Biochemist: What surface of the target does this minibinder cover?

Structural biologist: A largely nonpolar patch of helices, strands and loops, with charged side chains around it. The target is a nucleotidyltransferase domain-containing protein from Actinomycetota, possibly just one domain of it. All structures here, and every gain, loss or tie, are computed rather than measured.

Biochemist: Here is the target sequence: MRRIKSSGSAKIISLDTKALREELEKMAGQLADQRDEVKAVYLIGSLARGDHTGFSDADILIILRDSDLNPIERIRTYIPYFDLPVGVDLLVYCDDEFNEILAQGNPMVEKMIRERQQLA

And here is the starting binder, 75 residues long: QERKLLRLRLQFRSFLKAIIIYFLATGNISVGEIDEEEVRKALMKDPEYQKYEPDFDEWFDEEFAEIIAELAALQ

Predicted starting complex, target first:
Amino acid sequence: MRRIKSSGSAKIISLDTKALREELEKMAGQLADQRDEVKAVYLIGSLARGDHTGFSDADILIILRDSDLNPIERIRTYIPYFDLPVGVDLLVYCDDEFNEILAQGNPMVEKMIRERQQLA
Amino acid sequence: QERKLLRLRLQFRSFLKAIIIYFLATGNISVGEIDEEEVRKALMKDPEYQKYEPDFDEWFDEEFAEIIAELAALQ
């Protein structure tokens, strides 16, 4: 038996990534409006590239102007703004941290820069 | 109850993946150089760590392996 029904994940992906992108823009806008420390919010990863398959997670990058929070506290603070039926992978950096990592030539950060699409 | 547990596990995965990526970025290291125990210790410092018990070790072992495989495939 072919596993066409496991492609229900593919059906969700084909549900209209434009509509998902628009919902993410709304959520990111609310975050930026409510949290003054937020400098920018980006979509990254497979949804930003357009090469997603199956049940794609929404990969969100948040750049903060400054923060006293550790990485776990940041995720706990911001993840409620992205209540979605798909998984959400949230990455949060202060601007100086992100720029320092980029200046070191980090290939993961360079990839984020190439593929990011600004949501707010 | 099952939906509540699934939501908690998705949250756990998001935290774990973010920590792994943070270690990769700040250490300027490859996925094969990640110290699994240092990541585990970082997660155990979460003030809300108790929410994941008793499932923490099982979820960590399973999700860590999946996230490492995912990130390695992207490189």
């Amino acid at each position: 038996m072919r596993r066409i029904k496991s492609s229900g994940s593919a059906k969700i992906i084909s549900l209209d990534t434009k509509a998902l992108r628009e919902e993410l823009e709304k959520m990111a806008g609310q975050l930026a409006d409510q949290r003054d420390e937020v400098k920018a919010v980006y979509l990254i990863g497979s949804l930003a590239r357009g090469d997603h398959t199956g049940f794609s997670d929404a990969d969100i990058l948040i750049i903060l102007r400054d923060s006293d929070l550790n990485p776990i506290e940041r995720i706990r603070t911001y993840i409620p703004y992205f209540d979605l039926p798909v998984g959400v992978d949230l990455l949060v950096y202060c601007d100086d941290e992100f720029n320092e990592i980029l200046a070191q030539g980090n290939p993961m950060v360079e990839k984020m820069i190439r593929e990011r699409q600004q949501l707010a | 109850q099952e939906r509540k547990l699934l939501r908690l596990r998705l949250q756990f995965r998001s935290f774990l993946k973010a920590i792994i990526i943070y270690f990769l970025a700040t250490g300027n290291i490859s996925v094969g150089e990640i110290d699994e125990e240092e990541v585990r210790k970082a997660l155990m410092k979460d003030p809300e760590y108790q929410k994941y018990e008793p499932d923490f070790d099982e979820w960590f072992d399973e999700e860590f392996a999946e996230i490492i495989a995912e990130l390695a495939a992207l490189q």

How do they meet?

Structural biologist: The binder's first helix lies along the target strand from V88 to Y93, flanked by target helices carrying I72, I75 and M108. In a binder loop, D46 and E48 pair with target R76. Each design makes swaps in the binder and is compared with the parent sequence, the best so far.

Biochemist: Binder S14 hydrogen-bonds to the backbone of target V88. What does S14->D do?

Structural biologist: It is predicted to be tolerated, and the parent sequence stays. Aspartate keeps the bond and adds packing on V88, while binder L24 loses target M108.

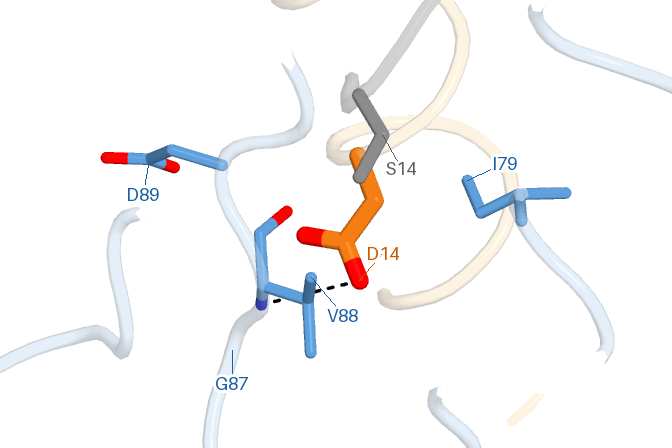
S14->D near target G87, V88 and D89, with the old side chain gray, the new one orange and target residues blue. Here and below, any dashes link polar atoms that lie close in one sampled model; the text counts only contacts that most of the models share.

Biochemist: L24 packs on target M108. How about L24->M?

Structural biologist: No real change is predicted, so it is not kept. Methionine finds no steady contact, suggesting that the leucine's packing contributes little.

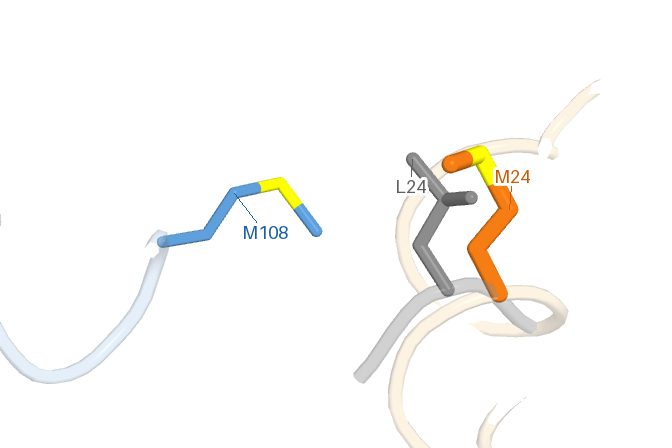
L24->M beside target M108.

Biochemist: F15 rests on target I75 and R76, while A25 touches target I101 and makes a backbone hydrogen bond to N106. And F15->K/A25->K?

Structural biologist: A predicted loss, with no reliable binding pose. Lysine could be repelled by R76 at one site or poorly suited to nonpolar surroundings at the other, but the two effects cannot be separated.

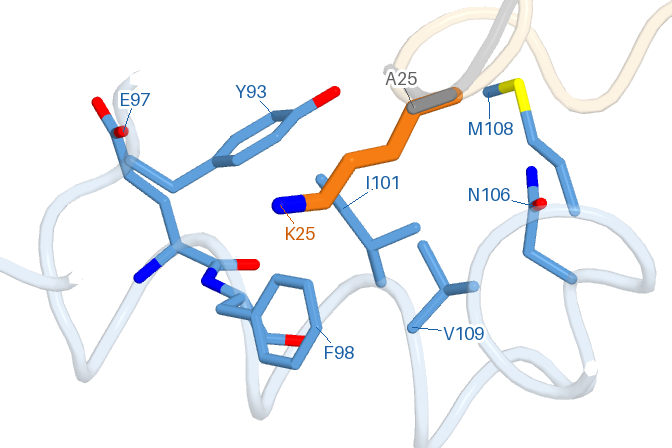
A25->K laid onto the earlier design's pose, near target Y93, I101 and N106.

Biochemist: What about F15->E/E48->D? F15 has those same partners, and E48 forms a salt bridge with target R76.

Structural biologist: The pair is predicted to be tolerated, without displacing the parent sequence. Both acids form salt bridges with R76, and E15 still packs on I75, so the aromatic ring seems replaceable.

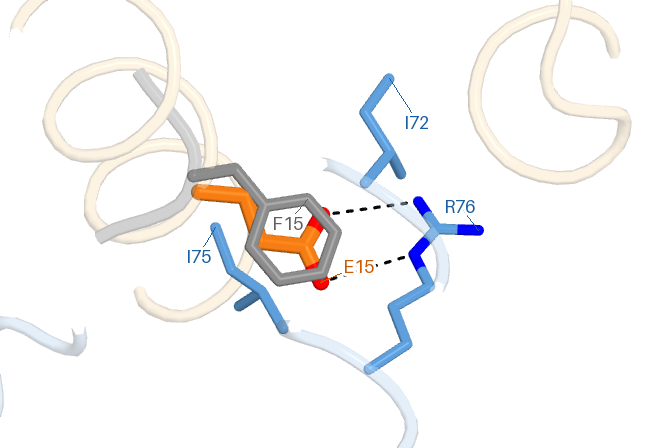
F15->E with target I72, I75 and R76.

Biochemist: Y22 packs on target P71 and Y93 and hydrogen-bonds to E97. How does Y22->T/A25->I fare, with A25 still against target I101 and N106?

Structural biologist: It comes out about even and is set aside. T22 retains only P71, while I25 packs on target Y93, I101 and V109 but lacks the N106 bond. Added and lost contacts may cancel.

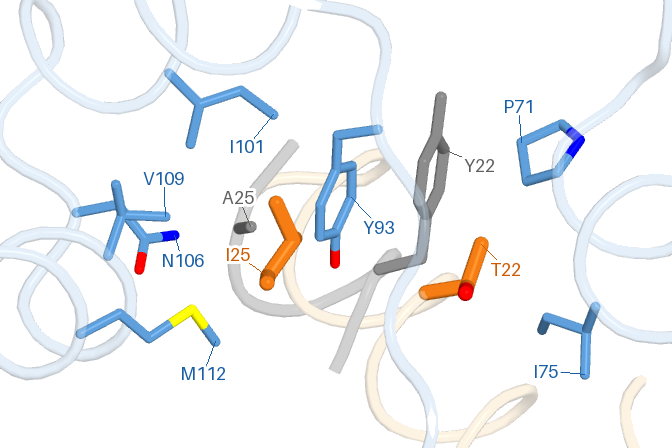
Y22->T/A25->I near target P71, Y93, I101 and V109.

Biochemist: A18, in the first helix, packs on target I75. What comes of A18->S?

Structural biologist: A predicted gain, and it enters the parent sequence. Serine keeps I75, packs on target L90 and hydrogen-bonds to its backbone. Binder K17 also gains a salt bridge with target D57. The small hydroxyl probably satisfies an exposed strand edge without crowding it.

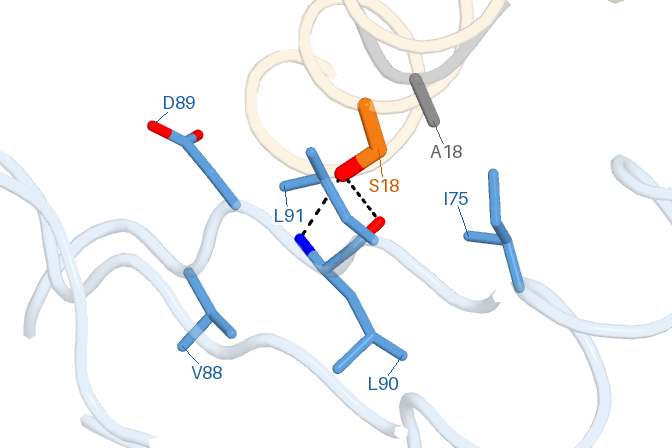
A18->S with target I75 and L90.

Biochemist: A25 now has only its backbone bond to target N106. And A25->V?

Structural biologist: That is predicted to be strongly advantageous and is carried forward. Valine packs on target Y93 and M108 while preserving the bond. It seems to fill a nonpolar hollow without shifting the backbone.

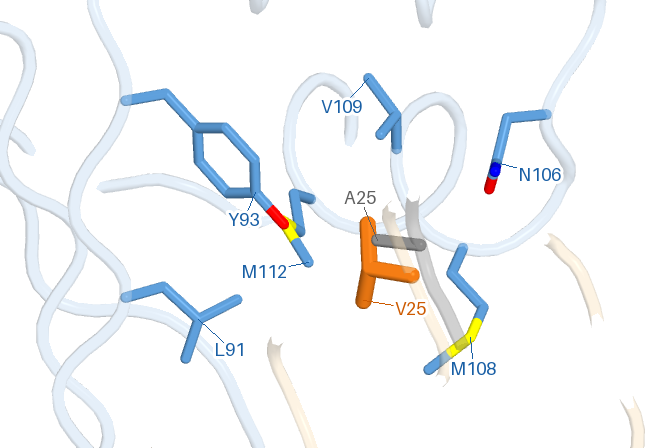
A25->V among target Y93, N106 and M108.

Biochemist: In the second helix, A42 only grazes target I72. What about A42->L?

Structural biologist: It is predicted to be damaging and is dropped. Leucine makes no steady target contact, and the contacts do not explain the loss.

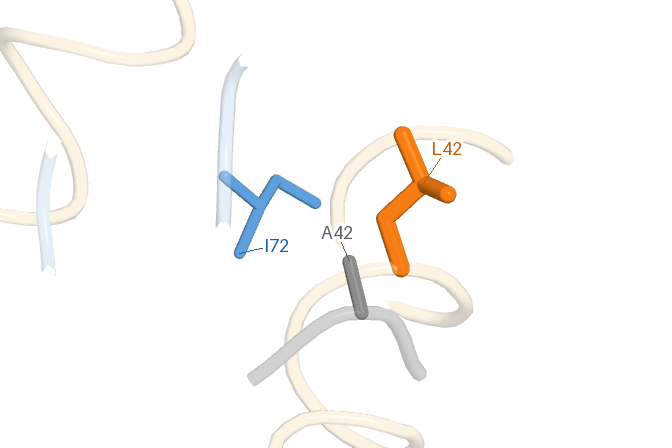
A42->L near target I72.

Biochemist: L10 lies on the target loop at P85, V86 and G87. What happens with L10->K?

Structural biologist: This design gives a predicted loss. Lysine only brushes P85 and G87, and binder R7 loses its salt bridge to target D83 and its bond to the L84 backbone. In this setting, lysine apparently gives up packing with nothing in return.

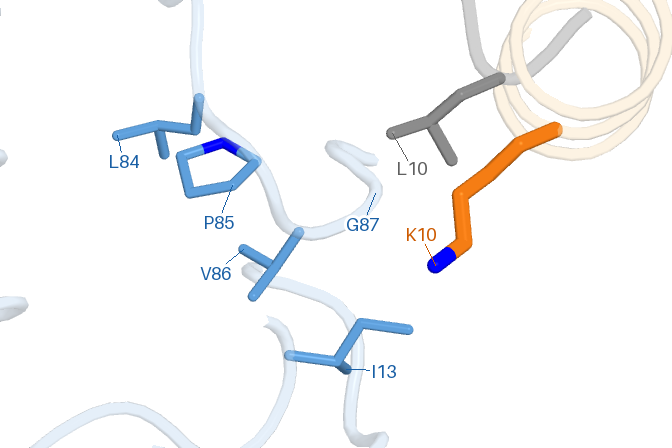
L10->K beside target P85, V86 and G87.

Biochemist: Q11 hydrogen-bonds to target D83. And Q11->E?

Structural biologist: Another predicted loss. Glutamate trades D83 for a salt bridge with target R76, and binder R7 loses its bond to target L84. An acid may be unwelcome so near D83, even with a new partner.

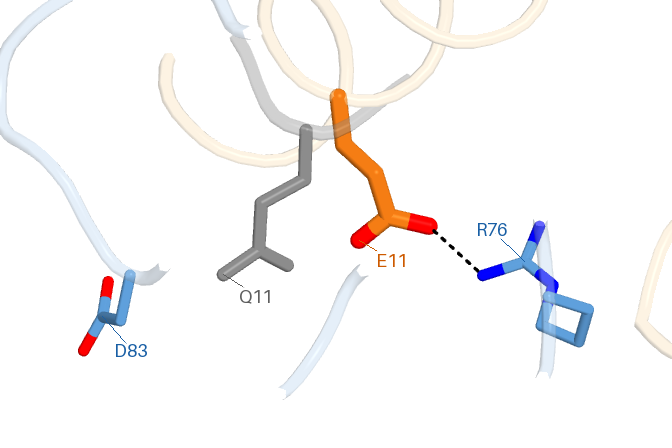
Q11->E with target R76 and D83.

Biochemist: S14 bonds to and packs on target V88, and T26 hydrogen-bonds to target Y93. How does S14->T/T26->N do?

Structural biologist: It is predicted to be severely damaging. Both bonds survive, and T14 even reaches target I79, but binder R7 loses target L84 and binder L10 loses P85. Branching at 14 might nudge the helix off that loop, though neither swap is isolated.

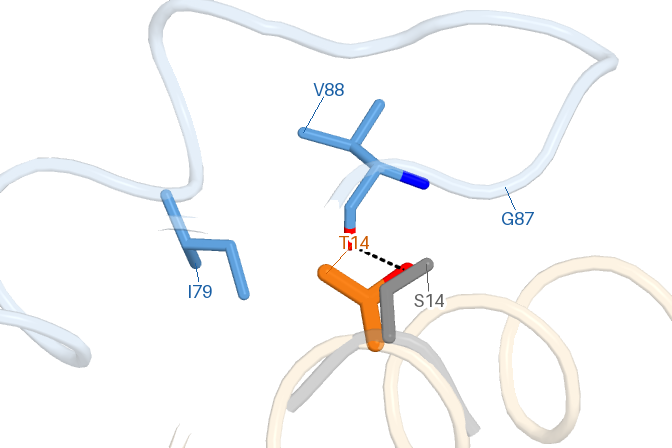
S14->T near target I79, G87 and V88.

Biochemist: R7 holds target D83 and L84, and V25 contacts target Y93, M108 and N106. What of R7->H/V25->M?

Structural biologist: The predicted loss is large. Histidine keeps just a hydrogen bond to D83. Methionine adds target V109 and M112 but loses the N106 bond. Either swap could be responsible, and the extra packing does not rescue the pair.

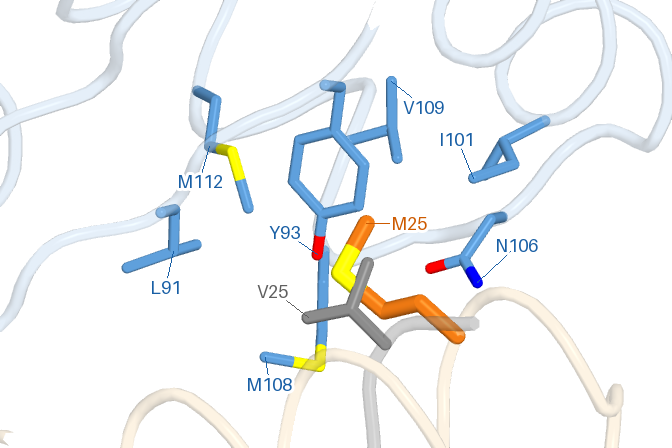
V25->M among target Y93, N106, M108, V109 and M112.

Biochemist: I19 packs on target I72, and T26 still bonds to target Y93. What does I19->V/T26->D give?

Structural biologist: A predicted gain, so both join the parent sequence. Valine keeps I72, and aspartate only skims Y93. An unfavorable approach between binder K51 and target R76 disappears, which may help, but other contacts are lost too, and the cause remains unclear.

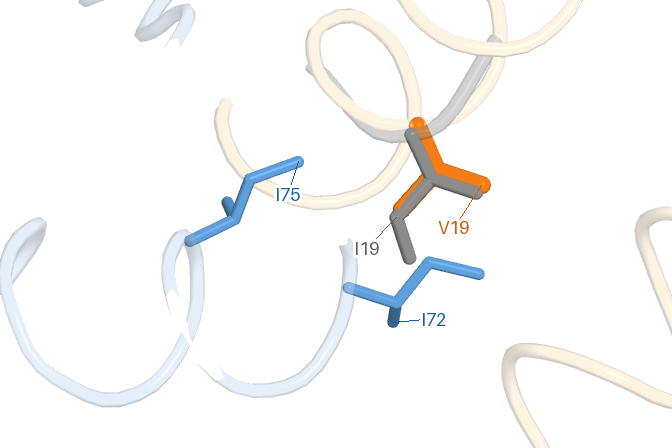
I19->V with target I72 and I75.

Biochemist: L10 now packs on target P85 and V86, and S14 still holds target V88. What about L10->K/S14->D?

Structural biologist: Together they are predicted to be advantageous, and both are kept. K10 hydrogen-bonds to the backbone of target L84 and V86, while D14 keeps the V88 bond and adds packing on G87. Separately, these swaps gave a loss and a tie. One helical turn away, the aspartate may position the lysine, though the parent sequence has also changed since then.

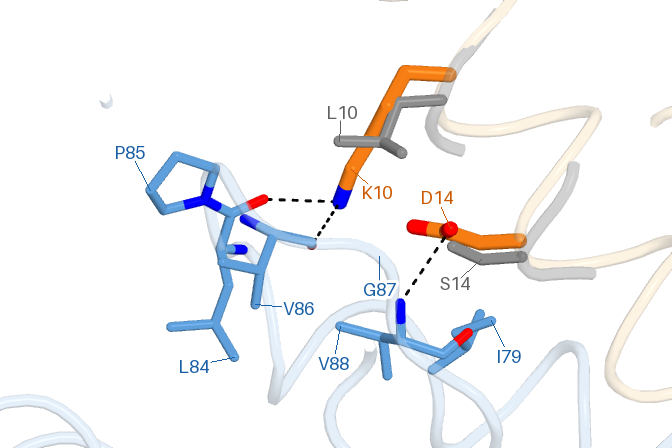
L10->K/S14->D along target L84, V86, G87 and V88.

Biochemist: Y22 now packs only on target P71, and A42 grazes target I72. And Y22->T/A42->L?

Structural biologist: This is predicted to be tolerated, leaving the parent sequence in place. Both new side chains touch the target only lightly, while binder D26 gains a bond to target Y93. The contacts do not show why L42 costs nothing obvious in this company.

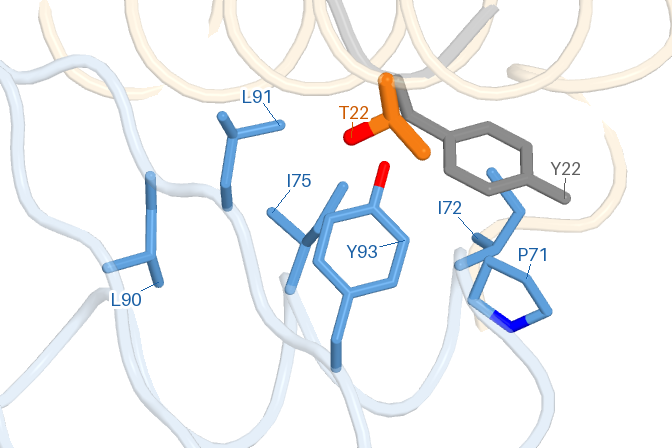
Y22->T near target P71, I75 and Y93.

Biochemist: D14 sits on target G87 and V88, and loop residue D46 pairs with target R76. How about D14->Y/D46->E?

Structural biologist: That brings a large predicted loss. Tyrosine loses V88, and binder K10 loses target V86. E46 keeps its salt bridge, but binder E48 and Y52 lose their polar links to R76. The ring may be too bulky, or the longer acid may displace its neighbors.

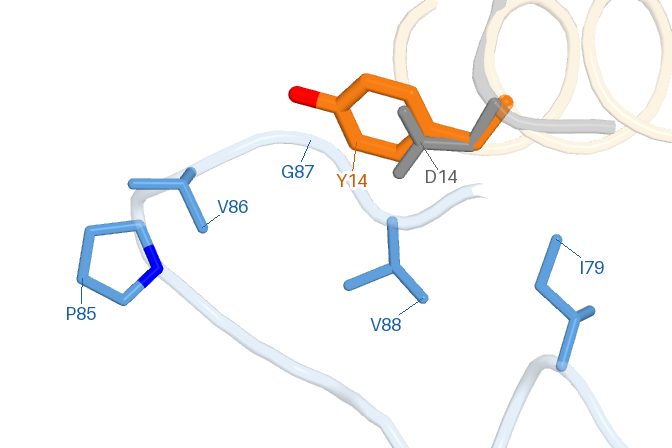
D14->Y beside target G87 and V88.

Biochemist: S18 contacts target I75 and L90, and I21 packs on target D89 and L91. What happens with S18->N/I21->F?

Structural biologist: The combination is predicted to be highly damaging. Asparagine keeps the serine's contacts and phenylalanine retains only L91, while binder K10 loses both bonds to the target loop. Added bulk from either swap could be shifting the helix.

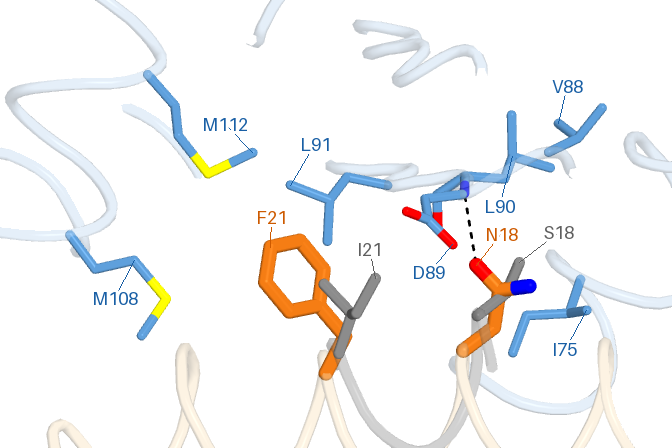
S18->N/I21->F with target I75, D89, L90 and L91.

Biochemist: And I21->L, starting from the same packing on target D89 and L91?

Structural biologist: Essentially no change is predicted, so isoleucine stays. Leucine keeps D89 but loses L91, and binder N28 loses target N106. A similarly sized aliphatic side chain seems to suffice.

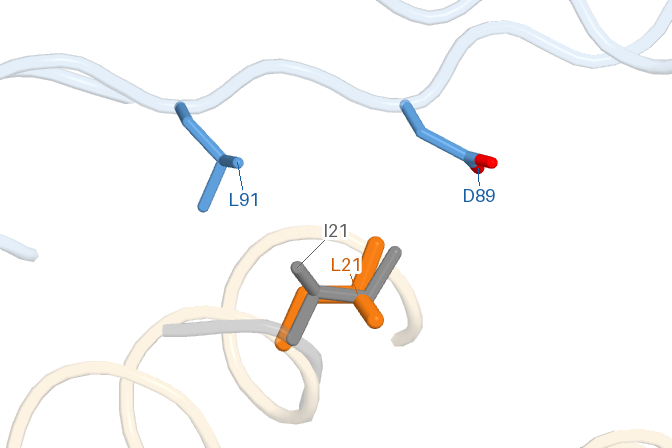
I21->L with target D89 and L91.

Biochemist: Which design is best overall?

Structural biologist: The one carrying L10->K/S14->D/A18->S/I19->V/A25->V/T26->D, a large predicted gain over the start with a confidently modelled interface: QERKLLRLRKQFRDFLKSVIIYFLVDGNISVGEIDEEEVRKALMKDPEYQKYEPDFDEWFDEEFAEIIAELAALQ

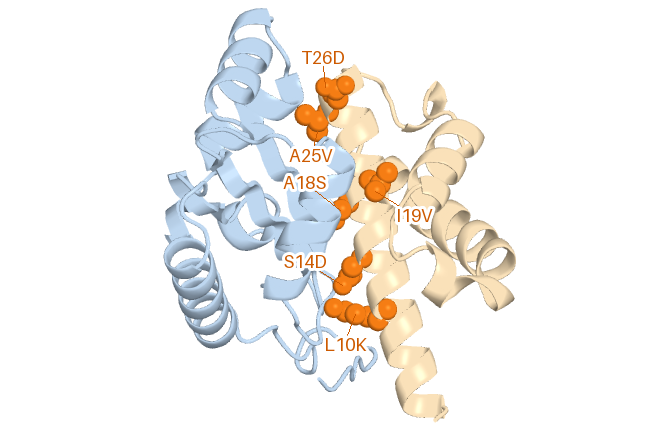
The final complex, with the target pale blue, the binder pale orange and side chains that differ from the start as orange spheres.

Biochemist: So what does this target want from a binder?

Structural biologist: The predictions favor a helix that hydrogen-bonds to the target's exposed backbone: binder K10 to L84 and V86, D14 to V88, and S18 to L90. That means short polar side chains at 14 and 18, with lysine at 10 favored only alongside D14. At 25 they favor valine, which packs among target L91, Y93, M108 and M112 while keeping the backbone bond to N106.

Around these, the best design puts aliphatic side chains at 19 and 21, against target I72 and L91, and F15 against target I75. Binder K17 pairs with target D57 and D89, and binder D46 and E48 with target R76. Positions 22 and 24 look permissive.

The predictions argue against an acid at 11 and leucine alone at 42. Less certainly, since these swaps came in pairs, they disfavor lysine at 15 or 25, histidine at 7, methionine at 25, and branched or bulky replacements at 14, or larger ones at 18 and 21. A close fit that preserves the backbone hydrogen bonds appears to matter more than extra contact.